The target was a bacterial muconolactone isomerase domain-containing protein.

Target sequence: MPDAEETMLLTVFLRHDQSNNLDAIQTRLKEADWWERFPPEGVEIVSWTVAMGFGQIVTLRLPPSRLNVVNVELERSAWGVFSTEIFPTYDFVPVREMIRERVRNGGK

Starting minibinder: SNEKLAREFARKFIEMAMAGDEKAIKDLLVKVVNNPNVSLRDVLKILLRGGSSDDPPLKKYAGKSLIYVEKLQIKKWLQ

Predicted structure:
Amino acid sequence: MPDAEETMLLTVFLRHDQSNNLDAIQTRLKEADWWERFPPEGVEIVSWTVAMGFGQIVTLRLPPSRLNVVNVELERSAWGVFSTEIFPTYDFVPVREMIRERVRNGGK
Amino acid sequence: SNEKLAREFARKFIEMAMAGDEKAIKDLLVKVVNNPNVSLRDVLKILLRGGSSDDPPLKKYAGKSLIYVEKLQIKKWLQ
């Protein structure tokens, strides 16, 4: 068996309520040890951005077998701090380039 | 009841992923998209959480079914 399991992308939307005090959020995250525990072992950070006015958008790369530990950590550390939603995602940049090439060659 | 239907679809995705039956997964995806009582989003949420199952084989293939869906969507974009 190959040592590497096929990986996927997961995008996590961590909404901050604008009424929440950033100091209170950071205190809760420190208490949960969020900055050291998230993402869990075996999960790569692909990007981590702040969408000003919304919250944070984190894209992770992981084997699907690690989905459970990500879910557990979000429920443990992010519950009550963020409104959290997750999506399976995929890199559309190479797909977009292939579509552009098709269209330039007379395709749909 | 919509949640029950989404769970039934998720279980079918898992079973088809265990069988490696890409055509069956493609056909099932079409059925989900065309079913007004369930959304693909709801089915994917269940698969992201291991199909809501404590059974390790089902959790494994719930995750692998997501990769099948990804590949099918990319293929559709590139047609």

All structures and binding effects here were computed, not measured, and may be mistaken.

The first mutant paired L48F with R49E in binder helix 3. L48 had packed against target L67, I86, F87 and P88, while R49 only grazed target N71. These mutations were predicted to strongly disfavor binding. No reliable complex emerged, so the cause is uncertain: the rigid ring may have fitted poorly, or the charge reversal may have hurt.

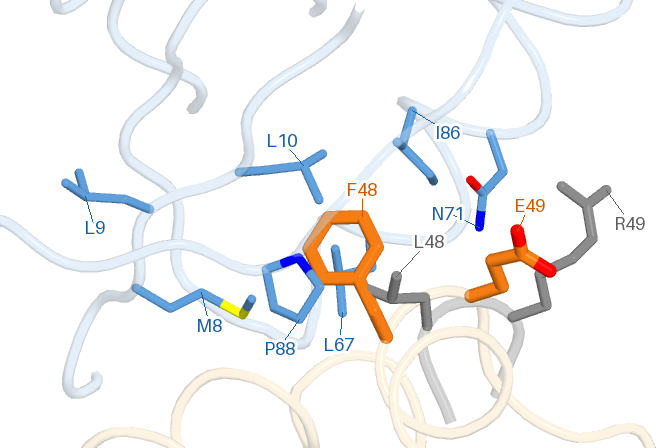
L48F and R49E overlaid on the starting pose, with old side chains gray, new ones orange and target residues, including L67, N71, I86 and P88, blue. Throughout, dashed lines are the polar contacts of just the one model drawn; the text goes by what most predictions agree on, which may be fewer bonds.

Two changes were made to the starting binder: G63V in helix 4, where glycine brushed target P64 and L67, and Q79W at the terminus, whose backbone hydrogen-bonded to target R102. The predicted outcome was a steep decline. The binder could not be placed with confidence, perhaps because valine needed room that glycine had not.

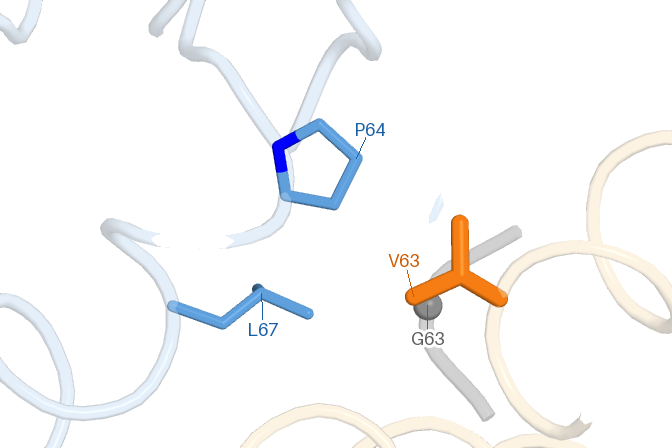
G63V beside target P64 and L67.

L44V, L66S and E70D shortened side chains that had rested on target P88, on M8 and P88, and on Y90, respectively. When they were introduced, the modelled complex was much weaker. It had no dependable geometry, plausibly because the shorter groups gave up nonpolar packing.

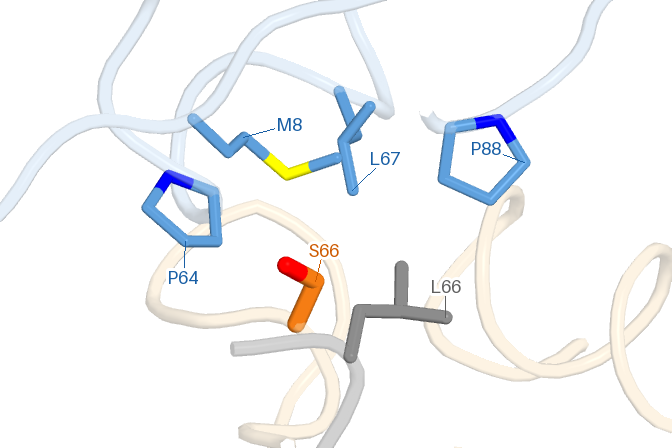
L66S overlaid on the starting pose, near target M8, P64, L67 and P88.

L44A and L48A trimmed the helix 3 leucines that together covered target L67 and strand residues I86 to P88. The computed call was that binding went sharply down. No convincing pose was found, suggesting that methyl groups could not cover this hydrophobic patch.

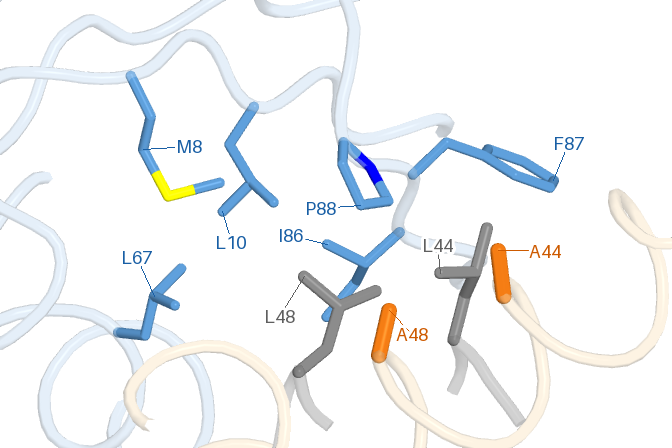
L44A and L48A facing target L67, I86, F87 and P88.

Next came S52A in helix 3 with Q73S and K75A in helix 4. Q73 had packed against and hydrogen-bonded to target Y90, while the other two had no lasting contact. The set was predicted to favor binding, and it became the template for subsequent mutants. A52 now met target L67 and N68, S73 kept the Y90 packing without the hydrogen bond, and A75 stayed free. The small nonpolar contact at 52 is a plausible reason, though it was not tested alone.

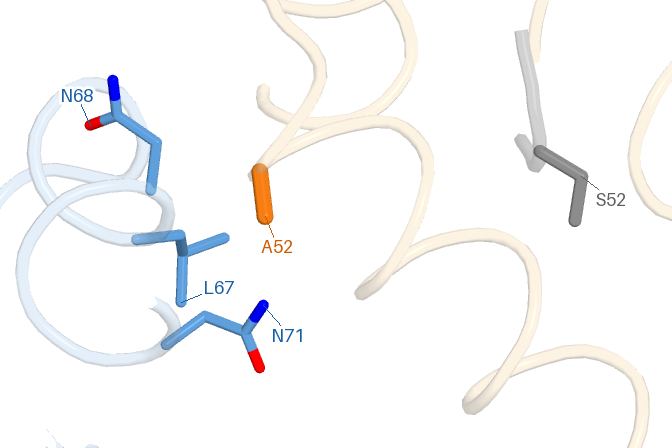
S52A near target L67, N68 and N71, with the old binder overlaid on the new pose.

The template then received R41M, A52L and I67L. R41 had formed a salt bridge with target E85 and leaned on F87, A52 had touched target L67 and N68, and I67 had lain against target E6 and P64. The expected result was a large decline in binding. M41 kept only F87, L52 shifted to target N71, and the leucine at 67 added target M8. Binder L44 and L48 also lost packing, so a displaced helix 3 may have compounded the missing charge pair.

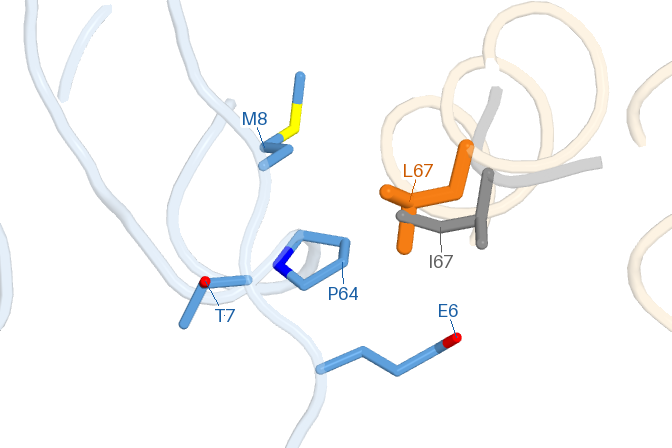
I67L among target E6, T7, M8 and P64.

Another mutant combined G51H, A52I and W77I. G51 had skimmed target P64, L67 and N68, beside A52. In helix 4, W77 had packed against target F92, V95 and I99 and hydrogen-bonded to Y90. With these mutations, the predicted complex was far weaker. No trustworthy pose remained. Isoleucine lacks the indole's broad face and NH donor, and crowding at 51 and 52 was also possible.

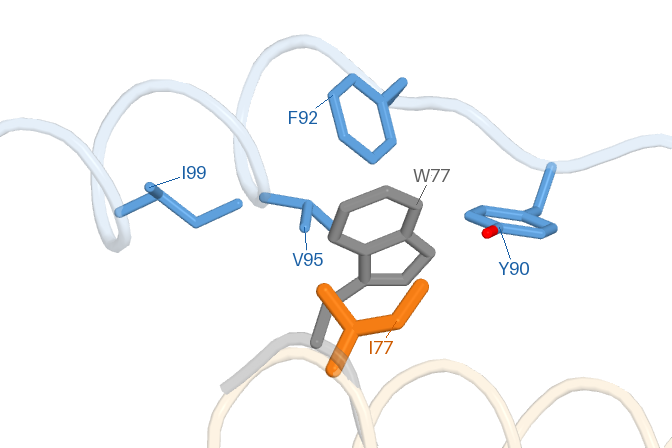
W77I with target Y90, F92, V95 and I99.

R41K, L48M and A52L altered helix 3, where R41 had engaged target E85 and F87, L48 target L67, I86 and P88, and A52 target L67 and N68. The prediction had binding down. K41 preserved the salt bridge and M48 covered the same patch plus F87, but L52 had no steady partner and binder L66 left target P88. Leucine may have been too large for the space alanine used.

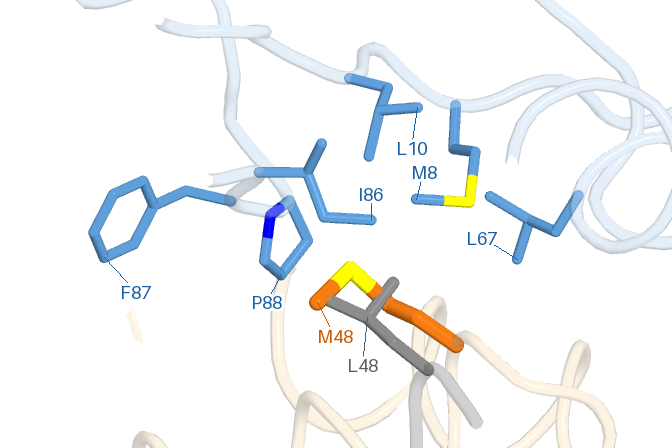
L48M against target L67, I86, F87 and P88.

A52I was combined with I74M and L78V. A52 had sat on target L67 and N68, I74 on Y90 and V95, and L78 on V95 and M98, with a backbone hydrogen bond to R102. This trio was computed to disfavor binding heavily. M74 retained its partners, but V78 kept only M98, I52 held no contact, and binder K59 let go of target S65. Too much bulk at 52 and too little reach at 78 could both have contributed.

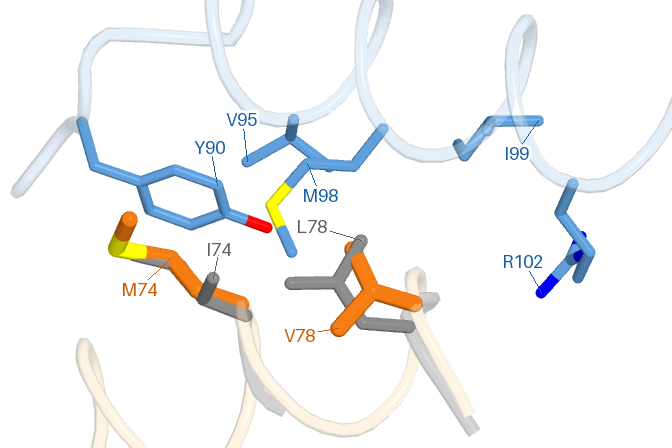
L78V and I74M near target Y90, V95, M98 and R102.

Three changes were made to the template: R41K at the bridge to target E85, K59L where lysine hydrogen-bonded to the backbone of target S65, and S73A against target Y90. The modelled outcome was a major decline. K41 and A73 maintained their contacts, but L59 merely brushed target N68, and binder A52 lost its packing. Leucine's side chain cannot donate a hydrogen bond, which may have loosened this edge.

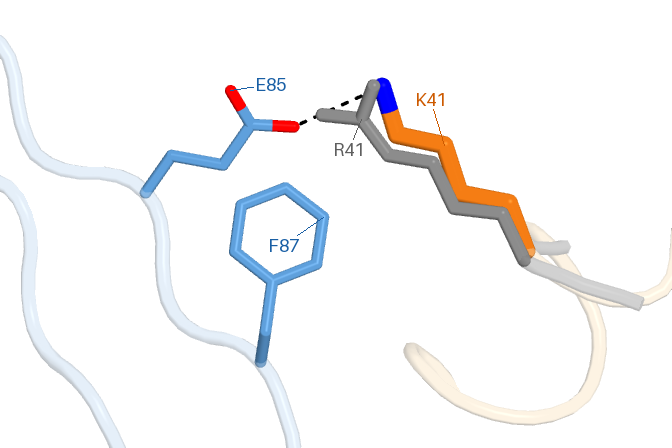
R41K beside target E85 and F87.

G51A replaced a helix 3 glycine that lightly touched target P64, L67 and N68, and K64A replaced a helix 4 lysine with no stable contact. When both were introduced, the predicted complex was tighter, and this mutant became the template. A51 only grazed P64 and L67, and A64 had no steady partner. The contacts did not explain the gain, though alanine may have stabilized the helices.

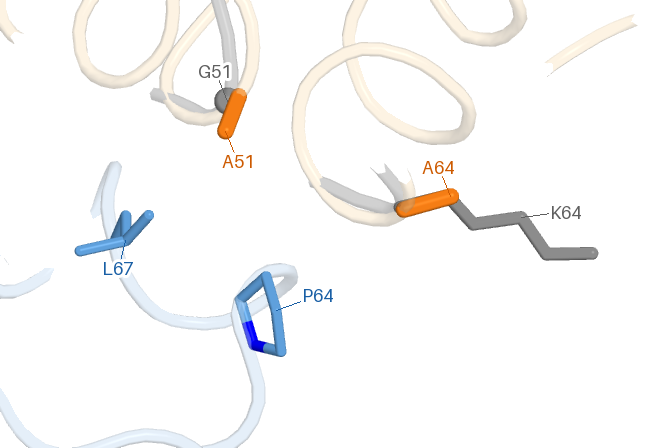
G51A and K64A, shown with target P64 and L67.

L48W, I74M and L78M changed the residue covering target L67, I86 and P88 and the pair covering target Y90, V95 and M98. The computed verdict put binding far down. W48 reached target N71, but neither it nor binder L44 held P88. Both methionines kept their packing, although position 78 lost its bond to target R102. The bulky indole may have pushed helix 3 off the strand.

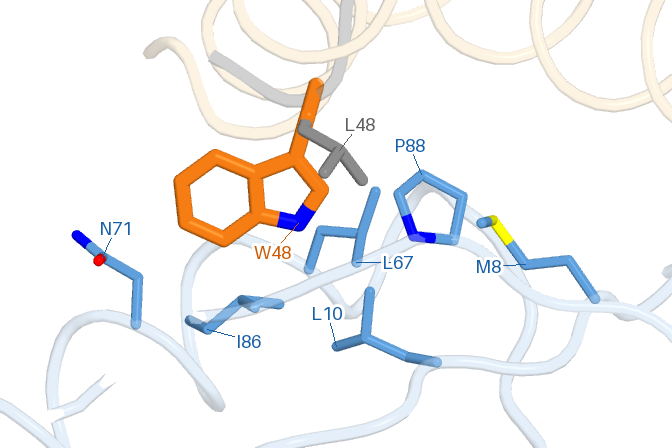
L48W among target L67, N71, I86 and P88.

K59L and G63V lay in helix 4, where K59 had hydrogen-bonded to target S65 and N68 and G63 had just reached target P64. The pair was predicted to disfavor binding greatly. No reliable arrangement was found. Each mutation had appeared in another poorly faring mutant, consistent with a need for a donor at 59 and space at 63.

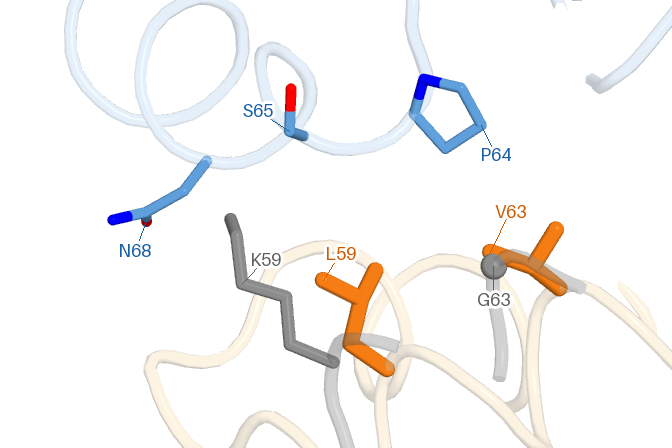
K59L and G63V near target P64, S65 and N68.

The binder next took A24G in helix 2, D42L in helix 3 and D55N in a loop, all at sites without steady target contact. The predicted outcome was an improvement, and all three joined the template. The new residues also stayed clear of the target, but binder E22 and K26 now packed against target M1, with E22 hydrogen-bonding to its backbone. The effect was presumably indirect, perhaps through a shift in helix 2 or reduced negative charge.

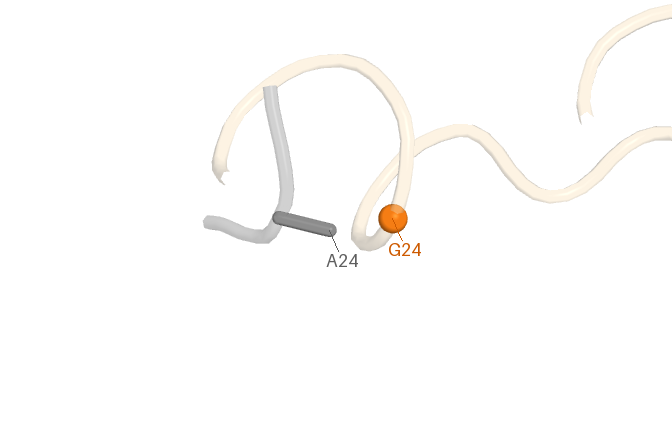
A24G with the old binder overlaid on the new pose and no target residue near enough to draw.

I25L, R41M and Q79V affected a glancing contact with target M1, the salt bridge to target E85 and a backbone bond to target R102, respectively. With them in place, the modelled complex was weaker. V79 kept its bond and L25 had no stable contact. M41 still lay on target F87 but lost E85 and a hydrogen bond to the I86 backbone, a likely cost of removing arginine's charged tip. Binder E22 also lost its bond to M1.

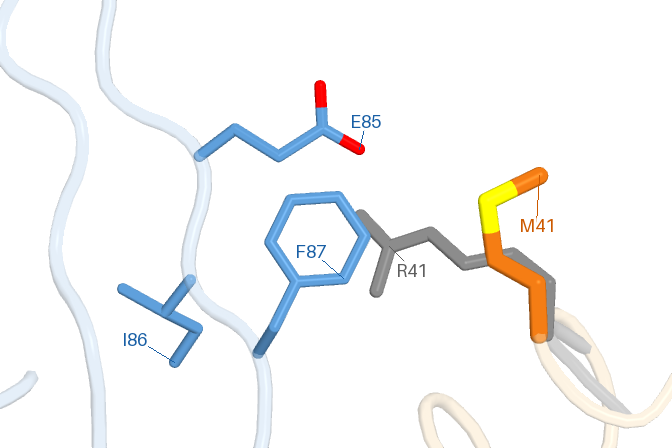
R41M with target E85, I86 and F87.

K26R, K59D and A64V were tried together. In this template K26 and A64 both rested on target M1, and K59 bonded to target S65. The predicted call was that binding went down. R26 and D59 had no lasting contacts, and V64 only skimmed target P2. Aspartate probably could not replace lysine's reach and donor group, though losing the M1 packing may also have mattered.

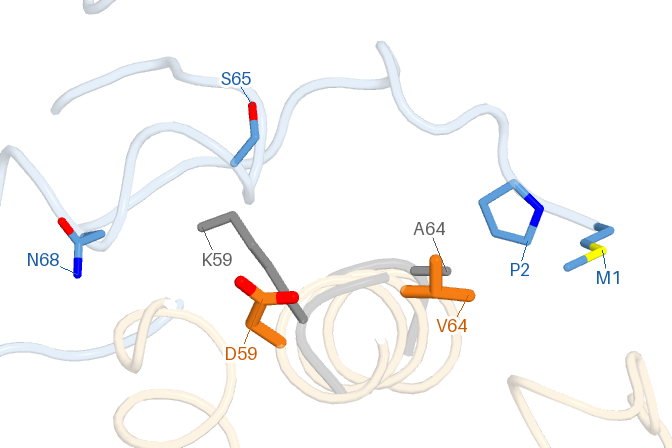
A64V and K59D with target M1, P2, S65 and N68.

The best design overall carried A24G, D42L, G51A, S52A, D55N, K64A, Q73S and K75A. It was predicted to bind far better than the start, with a confidently modelled interface.

Final sequence: SNEKLAREFARKFIEMAMAGDEKGIKDLLVKVVNNPNVSLRLVLKILLRGAASDNPPLKKYAGASLIYVEKLSIAKWLQ

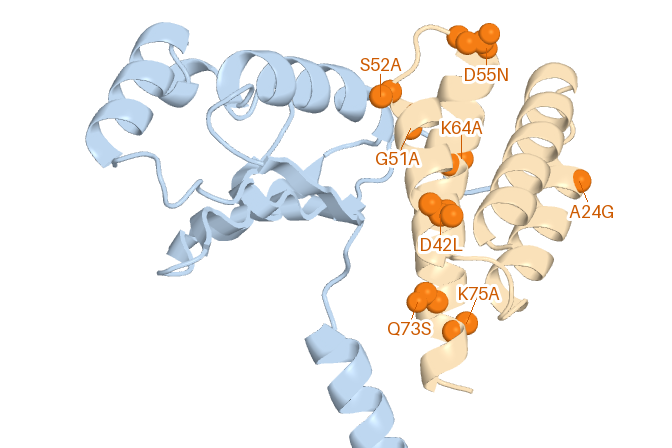
The whole final complex, with the target pale blue, the binder pale orange and side chains that differ from the start as orange spheres.

The predictions favored a binder that covered two hydrophobic areas. Binder L44, L48 and L66 lay across target M8, L67, I86 and P88, while binder I74, W77 and L78 covered target Y90, F92, V95, M98 and I99. Around these sat basic side chains: binder R41 and K45 paired with target E85, K71 paired with target E6, and K59 donated a hydrogen bond to target S65. Binder E22, K26 and A64 met the target's N-terminus.

The favored designs also kept small residues where the helices approached target P64 to N68, with alanine at binder 51 and 52 and glycine at 63. The predictions argued against larger groups there, aromatics at 48, shortened interface leucines, and replacing R41, K59 or W77. Every mutant carried several mutations, so these single-position preferences remain inferences.